Designing a minibinder against ribosomal protein bL19m

The surface that the binder covered was built around an exposed beta strand, whose backbone was available for pairing and whose side chains mixed hydrophobic and charged groups. Neighboring strands and loops extended it on either side. The target was large ribosomal subunit protein bL19m from Protostomia, or possibly one domain of it, and the binder was a 67-residue minibinder. All structures and binding outcomes here were computed, and none was tested by experiment.

Target sequence: RYIFPEFLPNHDRRRRDKLAEMLERQDMFKRRFVINIPEFYVGSVMSVTVIDPHASNKESKFVGICIERAAIGLRANFTLRNIVDGQGCVEITYDLYCPLILKIEVLRLEKRLDNELFYLRDAPQEYSTFSFDMLPIQHPPNEPVPTNSLKVKLNPKPWHERWERQNLKGLQDLDLPQKVLDKAKLPAIAKPWDTYDLMKKYRSVVGSGFFQFLF

Starting binder sequence: GPKLFRLRLGGLEFRVRLVRIYQEDGKPAEFNNIERFPKGYPIRRVRIRLNLKNRKLSDFDLEEVDD

Predicted starting complex, target first:
């Protein structure tokens, strides 16, 4: 039985506001009455069409692999990644329940070995390149959603993160000194949150923050 | 402040600000939208990284636009 992640209660029971949760869920159901919001996972390949007042045709479509799904209730969001023209790595974070989304389509319904795929930022482009013209692959309704066991080989350092410390299952062997690999496996480094497994739901790097550097 | 650009890439159009240019050869240029979108706008964040290994930034369809 599938449960849409954004319908789960706040993981911090002391911060639960049951009236606000009920009102949010009513609004979420109203939106689901207008457009189909499908079952999808981190690792699924998706197409999203939105109203875009800055686009020449007032719509934009983006195809990409879902690398992150975060937050609950009406603030639920997800990030798609694709590499366009072999030259531009584009990641777009959408608010899932935004009324300006015209269509959400799952082109390949599958999971990956990890719950977040930010390490694709430090991987060869072929792991993140998807045709905007790809046709949806039908998923049999009586079969479980498959897990793609593909393991990704990262580019040489430097990287955006210390990927060796994140207990990631979807990476090929890292070219690092054994001392660094052994240190990364220590419980204090690999799973500092393990006492409170509920904290995993907040691994989203999506925030309202932007950063700037001089040009 | 960082200038706003219209970037066309693969038939898509983005409104983004230049965040960082790495100084080493082959390092990418990185773009974000650094403005918060209005509440209810469908796109919360865009992150774009252009590959400059064999190309200059001027080789991309990039046009400075007014805020």
């Amino acid at each position: 039985r599938y449960i849409f992640p954004e319908f789960l209660p706040n993981h911090d029971r002391r911060r639960r506001d049951k009236l606000a949760e009920m009102l949010e869920r009513q609004d979420m159901f109203k939106r689901r009455f207008v457009i189909n919001i499908p079952e999808f996972y981190v690792g699924s390949v998706m197409s999203v069409t939105v109203i875009d007042p800055h686009a020449s045709n007032k719509e934009s479509k983006f195809v990409g692999i879902c690398i992150e799904r975060a937050a609950i209730g009406l603030r639920a969001n997800f990030t798609l990644r694709n590499i366009v023209d072999g030259q531009g790595c584009v990641e777009i974070t959408y608010d899932l329940y935004c009324p300006l989304i015209l269509k959400i389509e799952v082109l390949r319904l599958e999971k990956r070995l990890d719950n977040e795929l930010f390490y694709l930022r430090d991987a060869p482009q072929e792991y993140s390149t998807f045709s905007f013209d790809m046709l949806p692959i039908q998923h049999p309704p009586n079969e479980p959603v498959p897990t793609n066991s593909l393991k990704v080989k990262l580019n040489p350092k430097p990287w955006h993160e210390r990927w060796e410390r994140q207990n990631l299952k979807g990476l090929q062997d890292l070219d690092l000194p054994q001392k660094v690999l052994d240190k990364a496996k220590l419980p204090a480094i690999a799973k500092p949150w393990d006492t409170y497994d509920l904290m995993k739901k907040y691994r989203s790097v999506v925030g309202s923050g932007f950063f700037q550097f001089l040009f | 402040g960082p200038k706003l650009f219209r970037l066309r890439l693969g038939g898509l159009e983005f409104r983004v600000r230049l965040v960082r240019i790495y100084q080493e050869d082959g390092k990418p240029a990185e773009f974000n939208n650094i403005e918060r979108f209005p509440k209810g706008y469908p796109i919360r964040r865009v992150r774009i990284r252009l590959n400059l290994k064999n190309r200059k930034l001027s080789d991309f369809d990039l046009e400075e636009v007014d805020d």

In the starting model, the binder's fourth strand ran along target residues Q87 to D95, with backbone hydrogen bonds from binder R44, R45, R47, R49 and N51. Binder F14 and I48 rested on target V90, while binder L9 and L12 reached a hydrophobic patch that included target V84, F62 and F132. Each variant was compared with the parent sequence, meaning the best design up to that point.

The first variant carried R49→F in the fourth strand, where the arginine paired through its backbone with target C89 and hydrogen-bonded to target H160. Predicted binding was unchanged. The phenylalanine kept the backbone pairing and lay against target C89 and R121, but the binder moved and its G10 lost a hydrogen bond to target D85. The new packing may have offset the lost polar contacts.

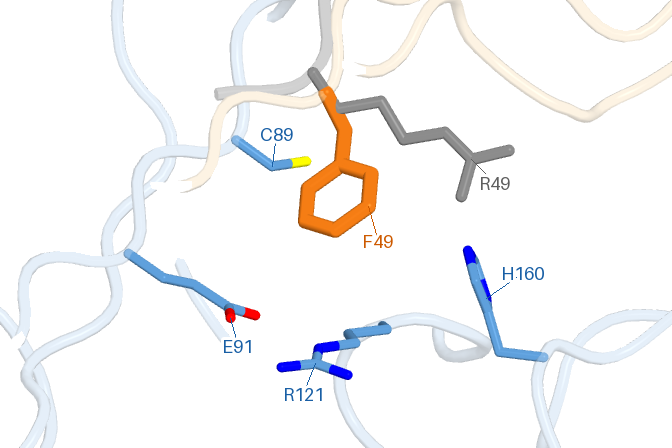
R49→F is shown near target C89, E91, R121 and H160, with the old side chain in gray, the new one in orange and target residues in blue. Only one of the repeated predictions is pictured each time, with dashes for its possible hydrogen bonds; some don't hold up in repeat predictions, and the text doesn't count them.

V19→K replaced a second-strand valine that had no lasting contact with the target. This made no real difference to predicted binding. The lysine also stayed clear of the target, which probably explains the tolerance, although some contacts elsewhere rearranged.

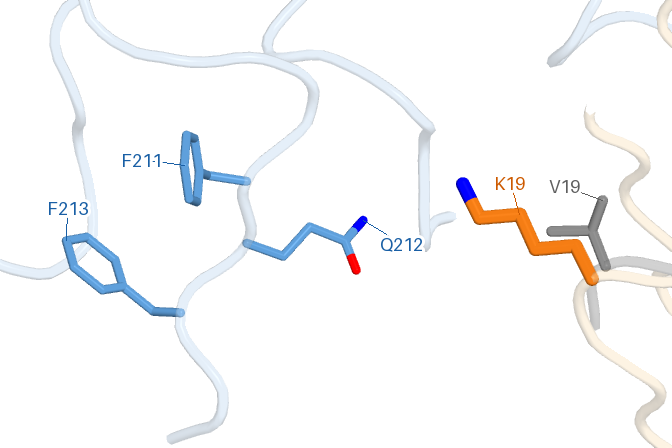
V19→K is shown with target F211, Q212 and F213.

In I34→M/E35→K/I48→W, the two third-strand residues had been out of contact, whereas I48 sat on target V90. Predicted binding was greatly reduced, and the binder could no longer be placed reliably. Tryptophan may have been too bulky for a site beside the paired strands, but its effect could not be separated from those of the other mutations.

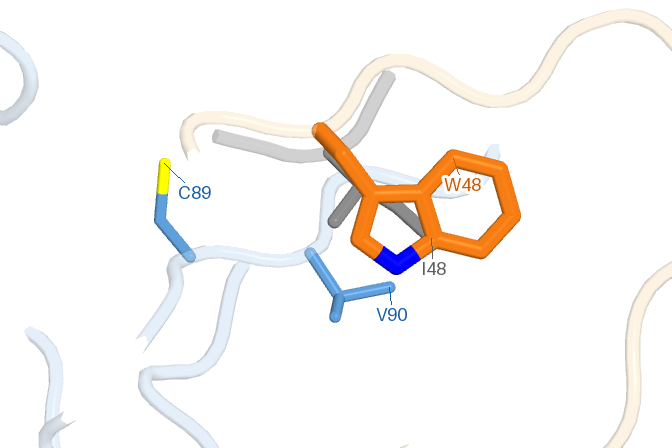
I48→W is shown with target C89 and V90.

E13→R/I21→L/R55→D altered a second-strand glutamate that grazed target D52 and H54, a non-contacting isoleucine, and a loop arginine lying against target Q87. The result was reduced predicted binding. R13 only brushed target H54 and A55, D55 made no lasting contact, and in the displaced binder R15 left target H54. A short aspartate may be unable to reach as the arginine did, though any of the mutations could have contributed.

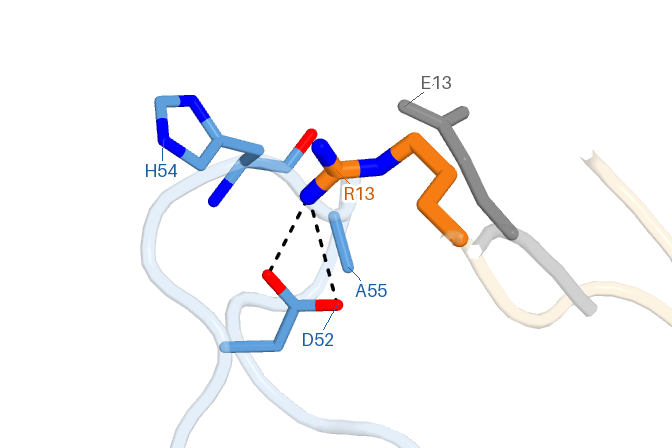
E13→R is shown with target D52, H54 and A55.

N32→S shortened a third-strand side chain that did not engage the target. Predicted binding stayed about level. The serine made no contact either, while binder Y41 picked up target H54 and binder P42 lost its hold on target D95 and C98. Exchanging small polar residues away from the interface apparently mattered little.

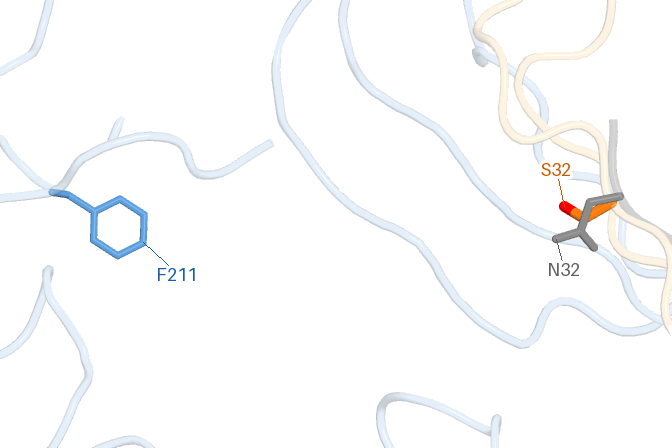
N32→S is shown with target F211.

P2→R/L18→I/R49→F combined mutations at two non-contacting positions with replacement of the arginine that bonded to target C89 and H160. Here predicted binding was reduced. F49 kept its backbone pairing and touched target C89, E91 and R121, but binder N51 lost its backbone bond to target Q87. Since R49→F alone had been neutral in this parent, the other mutations, or the combination, may have loosened the end of the paired strand.

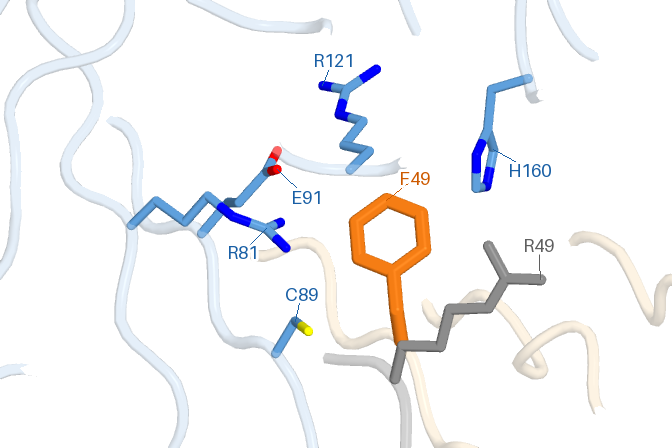
R49→F is shown with target R81, C89, E91, R121 and H160.

The next variant was P28→Y/R44→Q/D66→P. Neither proline 28 nor aspartate 66 contacted the target, but R44, in the fourth strand, formed a salt bridge with target D95, hydrogen-bonded to the backbones of target R75 and T93, and touched target N77. Predicted binding improved greatly, and this variant became the parent sequence.

The binder settled into a different position, with Q44 against target I92 and Y94, Y28 just reaching target H160, and P66 still out of contact. Binder F37 now lay on target I51, P53 and L100, while binder P42 gave up its contacts with target V50, D95 and C98. A shorter, neutral glutamine may have suited the hydrophobic I92 and Y94 surface, but no variant isolated it, so the gain belonged to the three mutations together.

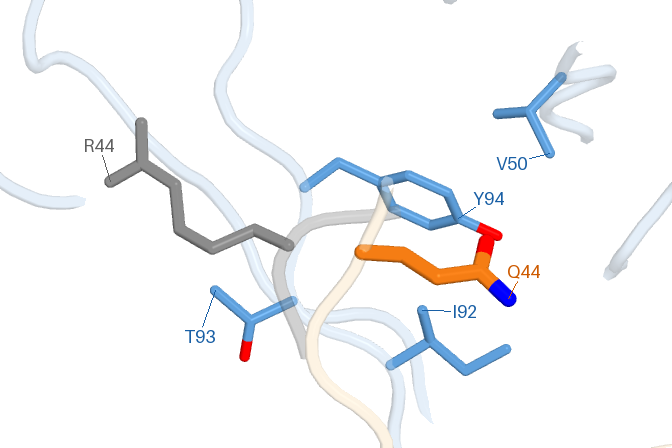
R44→Q is shown with target V50, I92, T93 and Y94, with the old binder superimposed on the new pose.

Y28→H/I43→L/I48→L changed the tyrosine near target H160 and two fourth-strand isoleucines, I43 on target V50 and L100 and I48 on target V90. Predicted binding was reduced. L48 still met target V90, but H28 lost contact, L43 only skimmed target L100, and binder F37 left target I51 and P53. Isoleucine branches closer to the backbone than leucine and favors strands, so shape may have mattered even with hydrophobicity preserved.

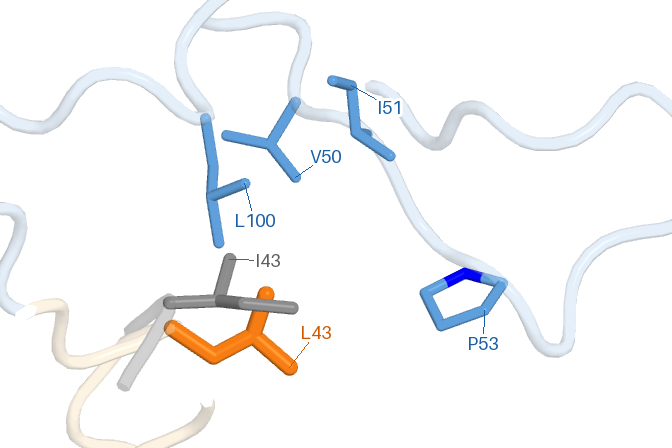
I43→L is shown with target V50, I51, P53 and L100.

R49→F was then made in the new parent, where the arginine paired with target C89 and both touched and hydrogen-bonded to target H160. In this background it reduced predicted binding. The phenylalanine contacted only target C89, without the R121 contact seen earlier. Binder R15 lost a hydrogen bond to target H54, F37 lost part of its packing, and P42 regained its old contacts. The ring seemingly compensated less well here, so a mutation's effect could depend on its parent.

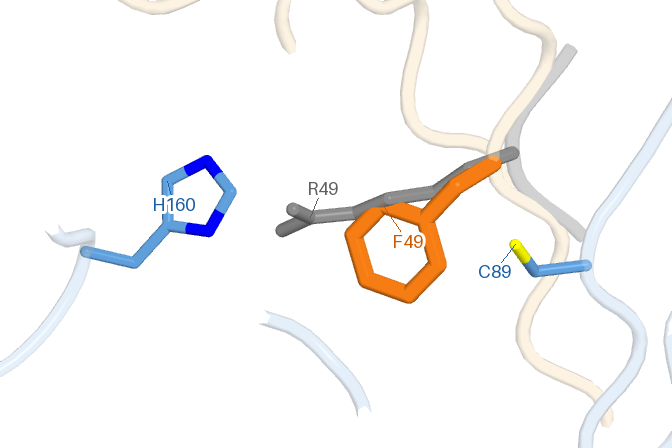
R49→F is shown with target C89 and H160.

L50→E put a charge into the fourth strand, at a leucine that only lightly touched target Q87 and G88. Predicted binding was sharply reduced, and no dependable arrangement of the complex emerged. Such light contacts did not explain so large a loss. The leucine may have supported the binder's own fold or sheltered the paired backbone from water, roles that glutamate would fill poorly.

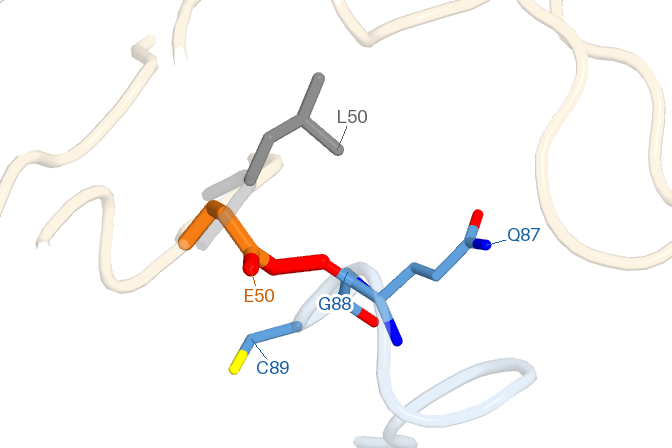
L50→E is shown with target Q87, G88 and C89.

F14→G/R47→Y/R55→H replaced the phenylalanine on target V90, the arginine on target Q87, and R47, which formed backbone bonds and a salt bridge with target E91 while lying near the positive target R121. A large reduction in predicted binding followed. G14 made no contact, Y47 kept only the backbone pairing, and H55 still met target Q87. Binder L12 moved from target F132 to V90. The missing ring and missing salt bridge were both plausible causes, and relief of the repulsion from target R121 evidently did not make up the loss.

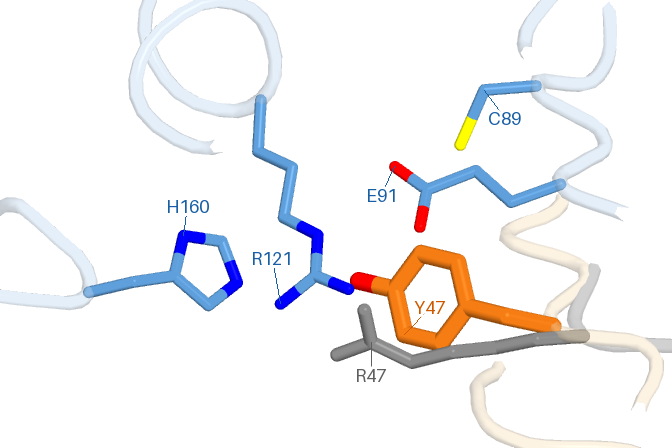
R47→Y is shown with target C89, E91, R121 and H160.

R15→Y/Q44→S/L50→H involved the second-strand arginine bonded to target H54, the glutamine on target I92 and Y94, and the leucine beside target Q87 and G88. Predicted binding was greatly reduced, with the model too uncertain for contacts to be read. Another polar replacement of L50 was a likely suspect, although the other two mutations also altered interface residues.

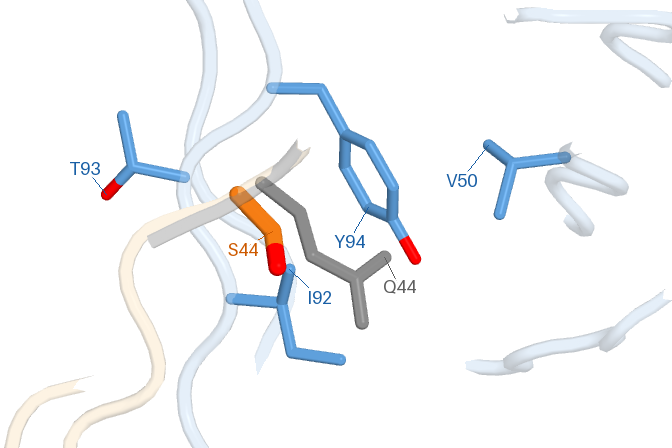
Q44→S is shown with target V50, I92, T93 and Y94.

R15→H changed only the arginine that lay against target H54 and hydrogen-bonded to it. Predicted binding was essentially unchanged, and the parent was kept. The histidine stayed against target H54 without the hydrogen bond, while binder G40 and Y41 also engaged that residue and binder Y28 bonded to target H160. These contacts may have compensated. Binder F37 lost its packing with no evident net penalty.

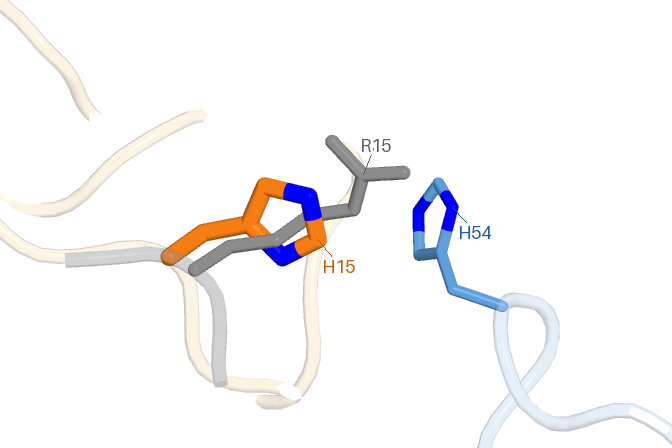
R15→H is shown with target H54.

G10→H/L50→S/R55→S altered the loop glycine whose backbone bonded to target D85, the leucine near target Q87 and G88, and the arginine on target Q87. This greatly reduced predicted binding and left the binder's position unresolved. Glycine permits turn geometries that other residues resist, so its loss may have mattered, but the result also fitted the pattern of polar residues at binder position 50.

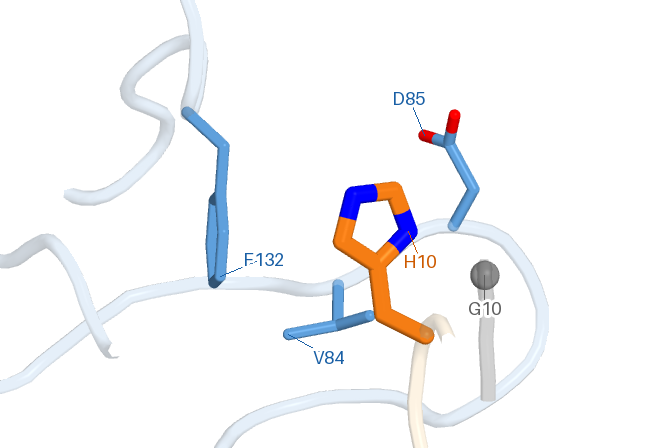
G10→H is shown with target V84, D85 and F132.

R15→S placed a small side chain where arginine had reached target H54. Predicted binding was reduced. The serine made no lasting contact, binder Y41 left target P99 and L100, and binder I43 left target V50. Taken with the histidine result, this suggested that reaching target H54 mattered more than keeping arginine's charge.

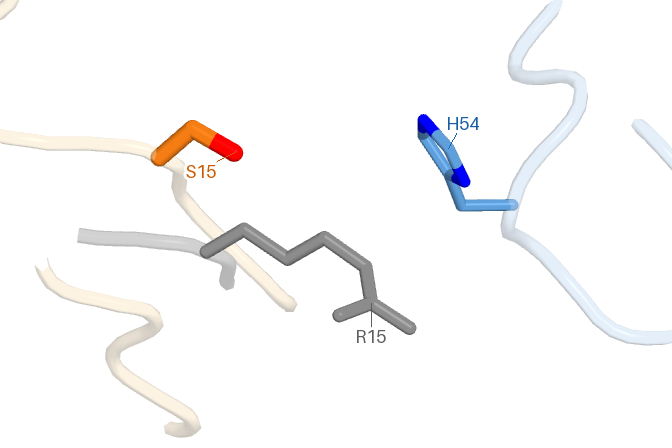
R15→S is shown with target H54.

P38→I/R45→W/R49→K changed a loop proline resting on target P53, an arginine paired with and lying against target T93, and the arginine at target C89 and H160. The variant had much reduced predicted binding. W45 and K49 preserved their hydrogen bonds, but I38 lost contact and the binder moved, taking F37 off the target while binder R36 formed a salt bridge with target D95. Losing the rigid proline may have disturbed the loop, though the cause was not isolated.

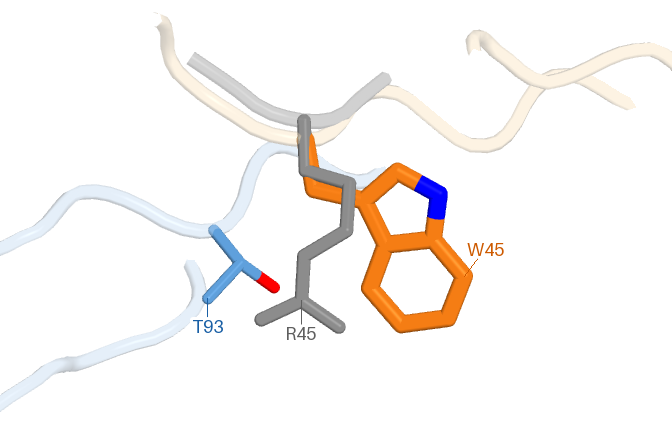
R45→W is shown with target T93.

F37→D replaced the loop phenylalanine that lay on target I51, P53 and L100. Predicted binding improved, and the mutation was kept. The aspartate touched only target L100, so its own contacts did not explain the gain. In the resulting model binder R45 formed a salt bridge with target D95, while R49 no longer bonded to target H160. Aspartate may have favored a useful loop conformation or tempered the binder's positive charge. The result also cautioned against blaming earlier reductions on lost F37 packing.

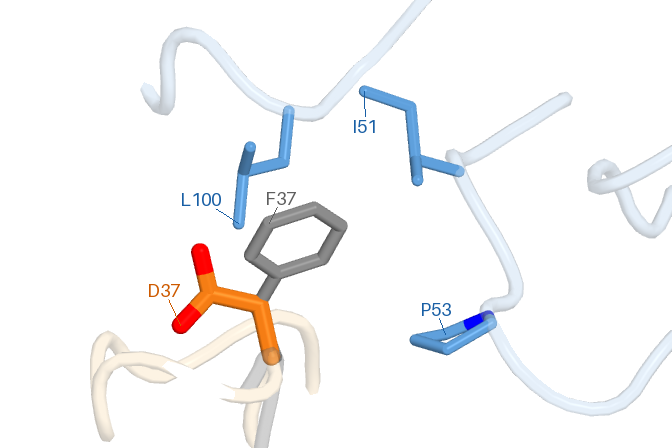
F37→D is shown with target I51, P53 and L100.

This variant was the best overall. It carried P28→Y/F37→D/R44→Q/D66→P, its interface was modelled with confidence, and its predicted binding was greatly improved over the start.

Final binder sequence: GPKLFRLRLGGLEFRVRLVRIYQEDGKYAEFNNIERDPKGYPIQRVRIRLNLKNRKLSDFDLEEVPD

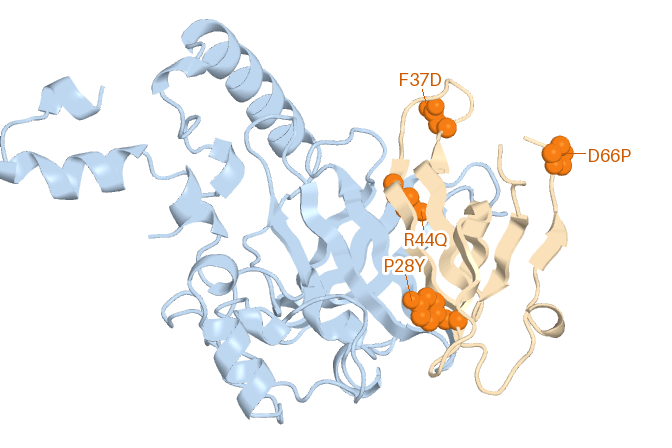
The whole final complex is shown with the target in pale blue, the binder in pale orange and the side chains that differ from the start as orange spheres.

For this target, the predictions favored an intact strand pairing, joining binder R45, R47, R49 and N51 to target T93, E91, C89 and Q87. Hydrophobic side chains flanked it, with binder F14 and I48 on target V90, V46 on target I92, I43 on target V50 and L100, and L9 and L12 on the patch around target V84, F62 and F132. Arginines at binder positions 45 and 47 complemented target D95 and E91, and arginine was the preferred residue at 49. Binder position 15 appeared to need enough reach to meet target H54, position 37 did better with aspartate than phenylalanine, and glutamine at 44 was favored in company with Y28 and P66.

The clearest things to avoid, according to the predictions, were glutamate in place of binder L50, and probably other polar residues there, along with serine at position 15. Evidence from combined mutations also argued, less firmly, against removing binder G10, F14, P38 or the charge at 47, and against reshaping I43 or I48.